How does a small helical protein get a grip on a surface where oily side chains sit among charged ones? Covering a nonpolar patch usually pays, but covering a charge strips away its water, a cost the binder has to make up. That is the problem posed by this target, a bacterial DUF3037 domain-containing protein.

Target sequence: MHADKLYEYAVIRLVPKPEREEFFNIGVVMFSKKEKFIRVETKICPKKFALFCPELELKEIERSLDYFKKIANGDNFASPLSHLEIPERFRWLTAVRSAIIQTSRPHPGKSADLNKTFERLFAEAVL

The binder is a 63-residue minibinder with two helices.

Starting sequence: QNISREDLEQFKQIYSELIADMIKYARKVTDREWKKVLFKAVRTVKKQAKELLDELEEDIESQ

Folding the sequences together gives this model.
């Protein structure tokens, strides 16, 4: 039996100075409308952070990521966006460009196991 | 990743409905600078949707 599930994902990027167009990958957010699925995870490599972001504070970056994750998960009253349905939360997160936290464009796919696919994409893009 | 014609139609519907909802939300925002950010994001989604759907169409025609 074929139980493939449509999904989209985007890579989350840390962008120290947007005008220089330099960044490194720090996470993945994945969404499936039909499955009512959204998952977000992040990891910042300390060595990359020290090299790319010598004048930034990790605490401030982690706070920005926590805000991003809360909107994605709808867990918090941190933003009007947190109250939207899953499709809107994913689209706004991947389309709005903040100065420090951005994403790639969404990439579509089909998978029998969304969580397994998420973990593979995370390993490939972030680890 | 064998996206079918049926899968493509589902993506088209998802994008159509979502873009309409995003515009509706952005129109309700009163903060002028935030509203500008939201409408720029709507234009980005429209462009991304077109590019993605065109790529999927080409892939299907190549099968």
């Amino acid at each position: 039996m074929h139980a493939d599930k449509l999904y989209e994902y985007a890579v989350i990027r840390l962008v120290p100075k947007p005008e220089r167009e330099e960044f490194f990958n720090i996470g993945v957010v994945m969404f499936s409308k039909k499955e009512k699925f959204i998952r977000v995870e992040t990891k910042i490599c300390p060595k990359k952070f020290a090299l790319f972001c010598p004048e930034l504070e990790l605490k401030e970056i982690e706070r920005s990521l926590d805000y991003f994750k809360k909107i994605a998960n709808g867990d918090n009253f941190a933003s009007p966006l947190s109250h939207l349905e899953i499709p809107e939360r994913f689209r706004w997160l991947t389309a709005v460009r903040s100065a420090i936290i951005q994403t790639s464009r969404p990439h579509p796919g089909k998978s029998a196991d969304l969580n397994k696919t998420f973990e593979r994409l995370f390993a490939e893009a972030v680890l | 990743q064998n996206i079918s014609r049926e899968d493509l139609e589902q993506f088209k519907q998802i994008y159509s409905e979502l873009i309409a909802d995003m515009i509706k939300y952005a129109r309700k925002v009163t903060d002028r600078e935030w509203k500008k950010v939201l409408f720029k994001a709507v234009r980005t989604v429209k462009k991304q949707a077109k590019e993605l759907l065109d790529e999927l169409e080409e892939d299907i025609e190549s099968q």

All structures and binding effects described here come from computer modelling, not measurement. Each trial makes one edit to the parent sequence, the best design up to that point, and is compared with it.

## Trial 1: D7W

Asp7 sits in the binder's first helix, with no contacts to assign because the starting design cannot be placed reliably on the target. What does tryptophan do here?

Prediction: The variant ranks lower, and the starting sequence stays. Its placement is also uncertain, so contacts cannot explain the drop.

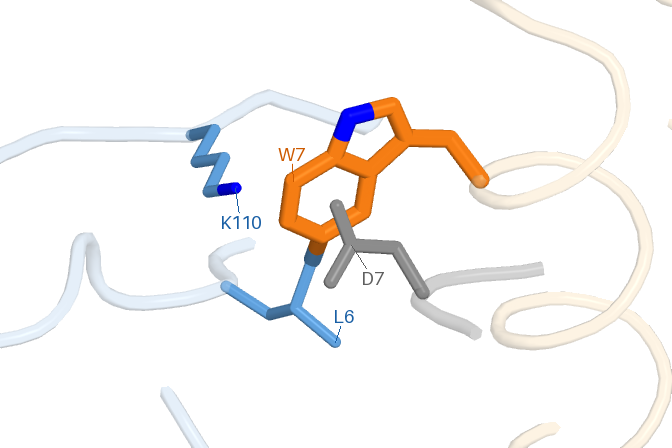
D7W, with the old side chain in gray, the new one in orange, and target Leu6 and Lys110 in blue. In every panel, a dashed line is a polar contact in that particular model; a bond that most other predictions lack is treated as absent in the text.

## Trial 2: I3F

Ile3, in the binder's opening loop, likewise has no dependable contacts. What if it becomes phenylalanine?

Prediction: Predicted binding is far stronger, and I3F is carried forward. The binder now takes a defined position, with Phe3 against target Pro108, Gly109 and Lys110. A flat ring probably covers this stretch of strand better than branched isoleucine, since glycine leaves the backbone accessible.

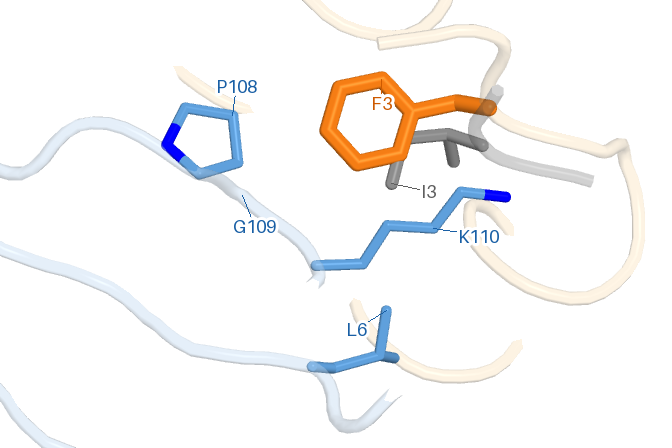
I3F beside target Leu6, Pro108, Gly109 and Lys110.

## Trial 3: F3Q

The binder's Phe3 lies along target Pro108, Gly109 and Lys110. How does polar glutamine compare?

Prediction: It ranks far lower, so Phe3 stays. The model can no longer settle on a placement for the binder, which suggests that the ring serves as an anchor.

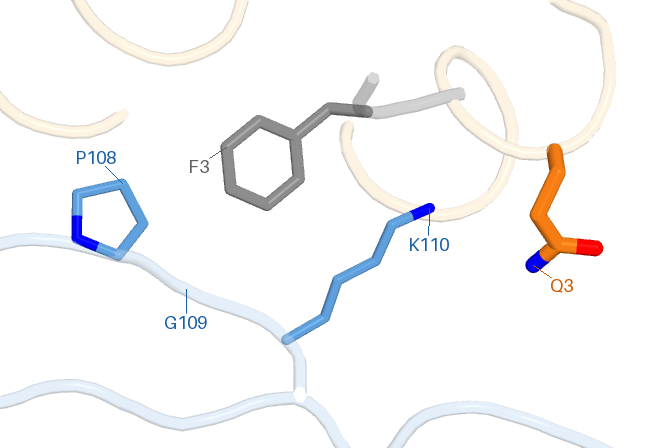
F3Q laid onto the parent's pose, with target Pro108, Gly109 and Lys110.

## Trial 4: I14E

In the first helix, the binder's Ile14 rests against target Lys33. What happens when glutamate puts a negative charge there?

Prediction: The design ranks far higher and becomes the parent sequence. Glu14 still touches Lys33, while binder Asp7 gains contact with target Lys110, and binder Leu18 with target Pro87 and Glu88. An acid plausibly suits the lysine's surroundings better than a hydrocarbon. However, no salt bridge is modelled and the target's negative Glu8 is close, so the explanation is partial.

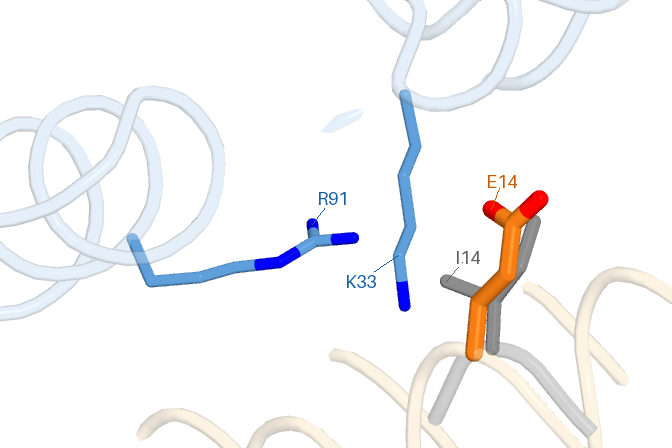
I14E with target Lys33 and Arg91.

## Trial 5: T44I

Thr44, in the binder's second helix, touches target Ala95. Does trading its hydroxyl for the extra hydrocarbon of isoleucine matter?

Prediction: The ranking hardly moves, and Thr44 is retained. Isoleucine meets the same alanine, apparently finding little more to cover.

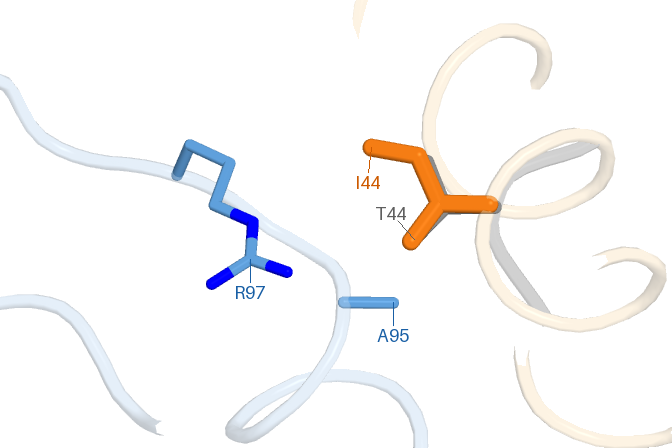
T44I near target Ala95 and Arg97.

## Trial 6: F3D

In the current parent sequence, Phe3 contacts target Leu6, Pro108, Gly109 and Lys110. How does aspartate fare beside that lysine?

Prediction: The edit is predicted to be very harmful and is dropped. Asp3 makes no lasting contact, and binder Gln1, Asn2 and Asp7 all lose their hold on Lys110, although binder Val42 picks up target Trp92. The ring likely positions the whole loop for its hydrogen bonds, which a short acid cannot do.

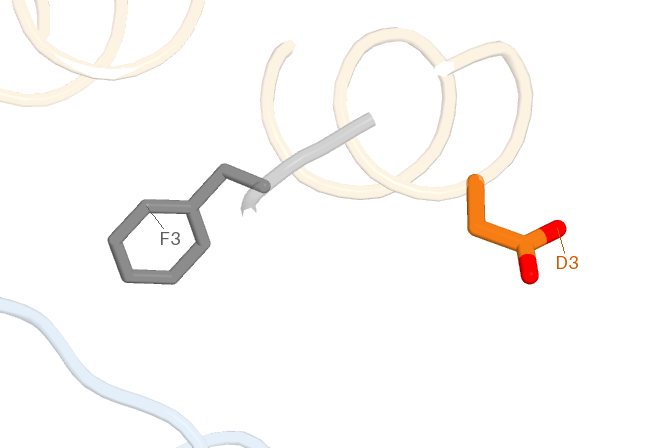
F3D, with the old binder laid onto the new pose and no target residue near enough to draw.

## Trial 7: L56V

Late in the second helix, binder Leu56 leans on target Pro108. What comes of shortening it to valine?

Prediction: Predicted binding is stronger, and L56V joins the parent sequence. Val56 keeps the proline contact and binder Leu52 now reaches target His107, while binder Asp7 lets go of target Lys110. The smaller side chain may let the helix settle closer to the strand.

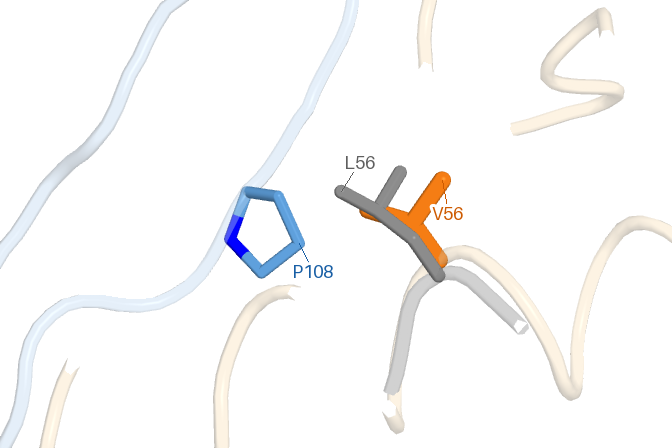
L56V next to target Pro108.

## Trial 8: E51D

Glu51, on the binder's second helix, lies against target Arg105. Does the length of this acid count?

Prediction: The two versions rank about level, so Glu51 remains. Aspartate also touches Arg105, which suggests that either length will serve.

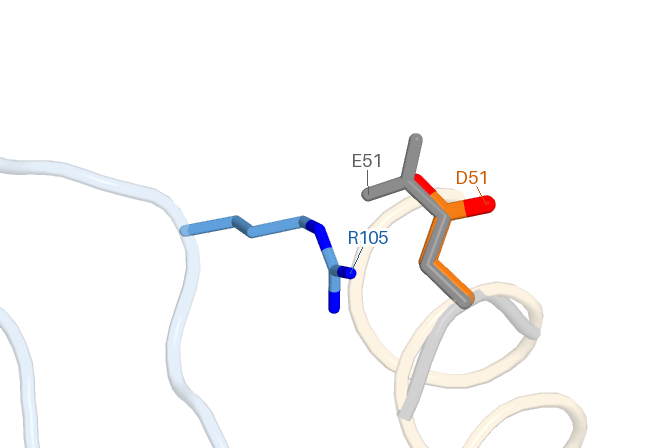
E51D with target Arg105.

## Trial 9: Q48D

On the same helix, binder Gln48 hydrogen-bonds to the backbone of target Thr94 and touches Pro106. What if aspartate takes its place?

Prediction: The edit is predicted to be harmless, but is not adopted. Asp48 lacks the hydrogen bond and sits against target Arg105 and Pro106, while binder Ala41 gains target Val96. These changes may offset one another.

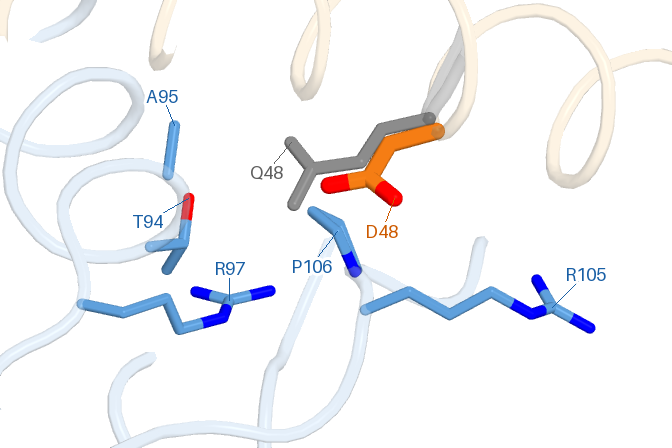
Q48D among target Thr94, Ala95, Arg97, Arg105 and Pro106.

## Trial 10: E55Q

Binder Glu55, also in the second helix, forms a salt bridge with target Arg105, hydrogen-bonds to His107 and touches Pro108. What follows when glutamine removes its charge?

Prediction: Predicted binding is essentially unchanged, and the parent sequence stands. Gln55 hydrogen-bonds to Arg105 and keeps Pro108, though both it and binder Leu52 lose His107. A neutral polar partner seems adequate for the arginine.

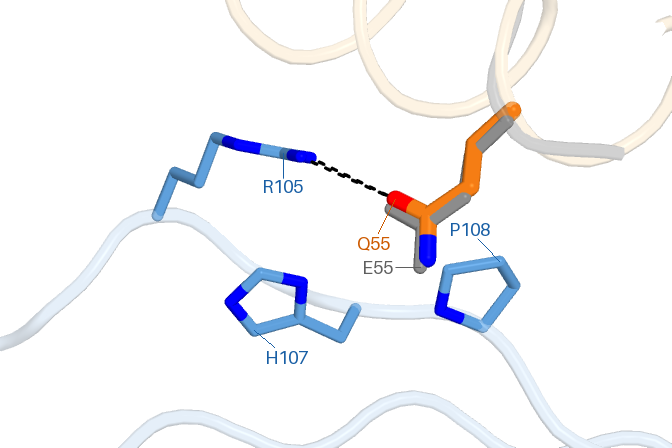
E55Q with target Arg105, His107 and Pro108.

## Trial 11: L18D

From the first helix, binder Leu18 contacts target Pro87, Glu88 and Arg91. How does a small, charged aspartate do instead?

Prediction: This edit is predicted to be helpful and is kept. Asp18 forms salt bridges with target Lys33 and Arg91. Elsewhere, binder Asp21, Tyr25 and Ala41 gain contacts with target Glu88, Leu81 and Val96, respectively. Pairing with positive charges, which leucine cannot do, is the likely source of the gain.

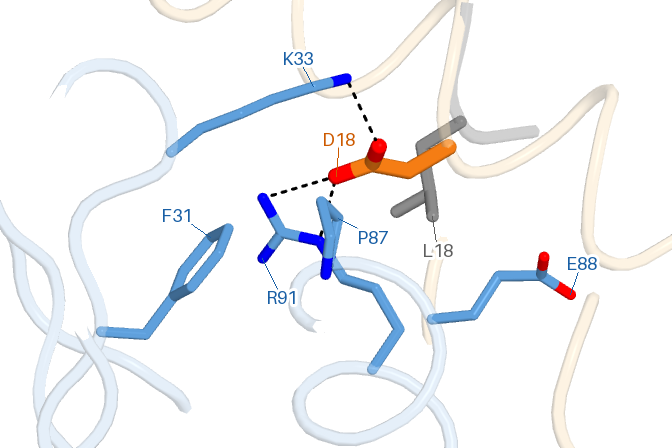
L18D among target Phe31, Lys33, Pro87, Glu88 and Arg91.

## Trial 12: F11L

Phe11, in the binder's first helix, meets target Leu6, Glu8 and Pro108. What is the effect of exchanging its ring for leucine?

Prediction: There is little change in rank, and Phe11 stays. Leu11 touches only Leu6, while binder Asp7 regains target Lys110. An aromatic ring appears optional at this position.

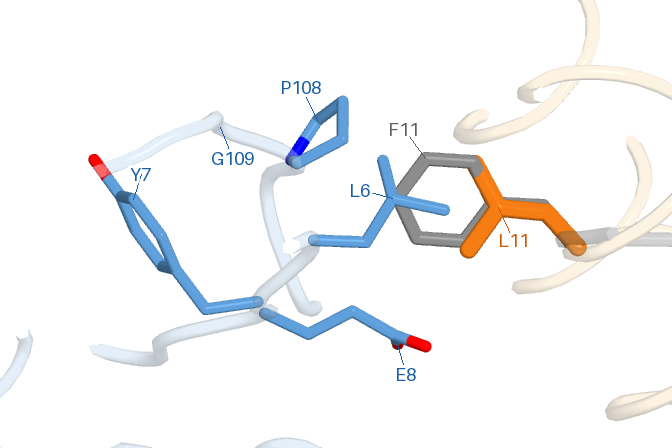
F11L with target Leu6, Tyr7, Glu8, Pro108 and Gly109.

## Trial 13: V42I

Binder Val42 faces target Trp92 from the second helix. Does the extra carbon of isoleucine make a difference?

Prediction: The variant roughly ties with the parent sequence and is set aside. Ile42 touches the same tryptophan, so valine probably supplies enough nonpolar surface already.

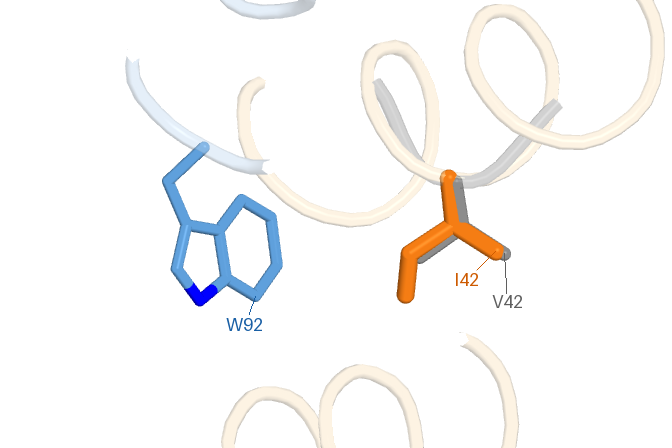
V42I beside target Trp92.

## Trial 14: E51D

With L18D in the parent sequence, binder Glu51 now forms a salt bridge with target Arg105 as well as lying against it. How does aspartate compare in this setting?

Prediction: Once again predicted binding holds steady, and Glu51 is kept. Asp51 retains the contact without the salt bridge, implying that this charge pair adds little.

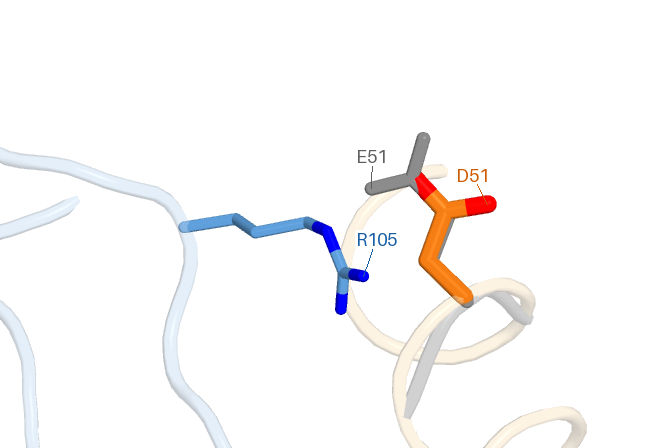
E51D in the updated parent sequence, with target Arg105.

## Trial 15: Y25F

Tyr25, in the binder's first helix, nestles among target Leu81, Leu84 and Trp92. What happens without its hydroxyl?

Prediction: The edit comes out neutral and is not carried forward. Phe25 keeps those neighbours and adds target Pro80, so the ring presumably does most of the work on this oily patch.

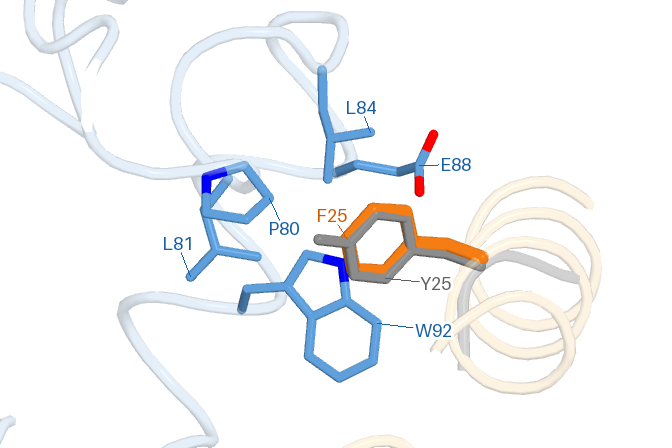
Y25F with target Pro80, Leu81, Leu84, Glu88 and Trp92.

## Trial 16: D21N

Binder Asp21, in the first helix, touches target Glu88, bringing negative charges together. What does uncharged asparagine change?

Prediction: The design ranks about where it did, leaving Asp21 in place. Asn21 still touches Glu88, without the like-charge pairing. Water may already screen much of that repulsion.

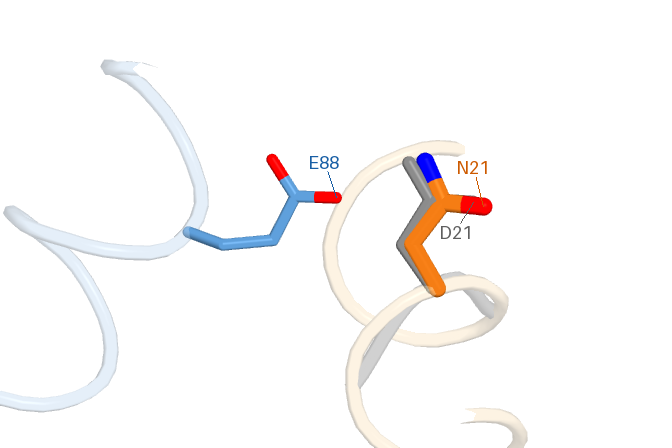
D21N next to target Glu88.

## Trial 17: F3Y

Back in the binder's loop, Phe3 covers target Leu6, Pro108, Gly109 and Lys110. How does the site respond to tyrosine?

Prediction: The swap is predicted to be harmless, with no real gain, so Phe3 remains. Tyr3 lies along Pro108 to Lys110 and hydrogen-bonds to the backbone of Pro108 and Gly109. It no longer touches Leu6, and binder Glu55 loses its hydrogen bond to target His107. The shared ring seems to be what matters.

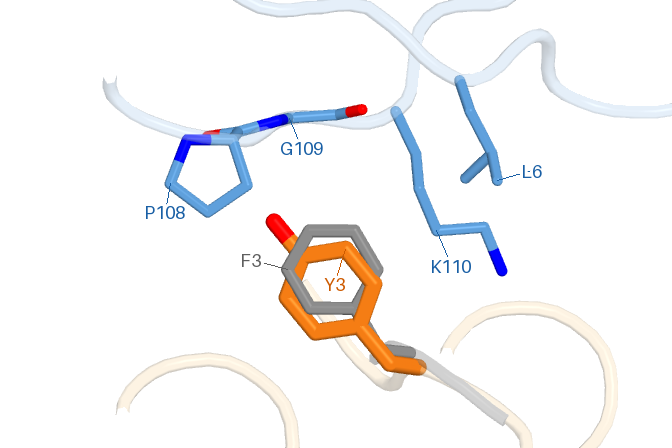
F3Y with target Leu6, Pro108, Gly109 and Lys110.

## Trial 18: A41L

Ala41, on the binder's second helix, contacts target Trp92, Ala95 and Val96. What does a bulkier leucine do there?

Prediction: Predicted binding stays much the same, and Ala41 is retained. Leu41 has the same partners, while binder Val45 loses contact with target Arg91. There appears to be room for the bulk but no reward for it.

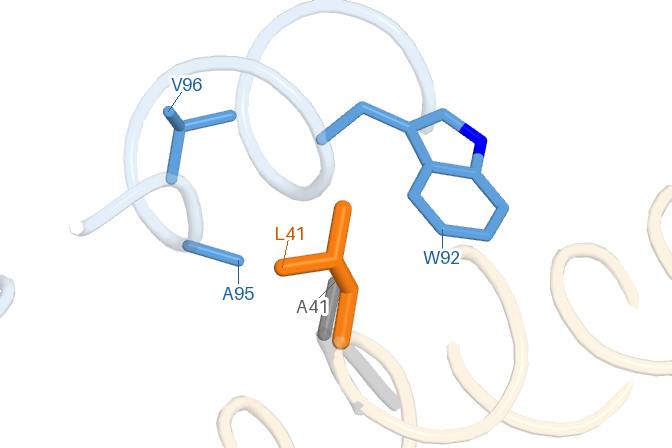
A41L beside target Trp92, Ala95 and Val96.

## The best design

The best design overall comes from trial 11. It carries I3F, I14E, L18D and L56V, ranks far higher than the start, and has a confidently modelled interface.

Final sequence: QNFSREDLEQFKQEYSEDIADMIKYARKVTDREWKKVLFKAVRTVKKQAKELLDEVEEDIESQ

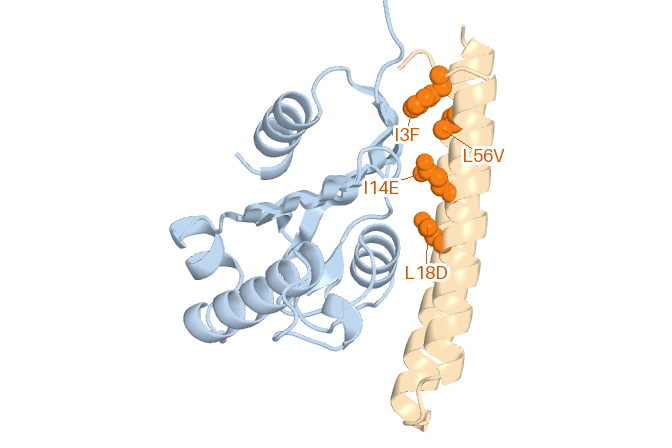
The final complex, with the target in pale blue, the binder in pale orange, and side chains that differ from the start as orange spheres.

## What this target wants

The predictions favor an aromatic ring at binder position 3, either phenylalanine or tyrosine, lying along target Pro108 to Lys110. They also favor acids over the original hydrocarbons on the first helix: glutamate at 14 beside target Lys33, and aspartate at 18 bridging Lys33 and Arg91. At position 56, valine is preferred to leucine against target Pro108.

Around these positions, binder Met22, Tyr25, Leu38, Ala41 and Val42 give target Trp92 a largely nonpolar setting, and binder Glu51 and Glu55 offer polar partners to target Arg105. The single edits tried at 11, 21, 25, 41, 42, 44, 48, 51 and 55 are tolerated without predicted benefit, so an added contact or a removed repulsion does not guarantee a higher rank.

The predictions argue most strongly against isoleucine, glutamine or aspartate at position 3 and isoleucine at 14, and also against leucine at 18. Tryptophan at 7 is disfavored too, though it is tried only in a design with no settled placement.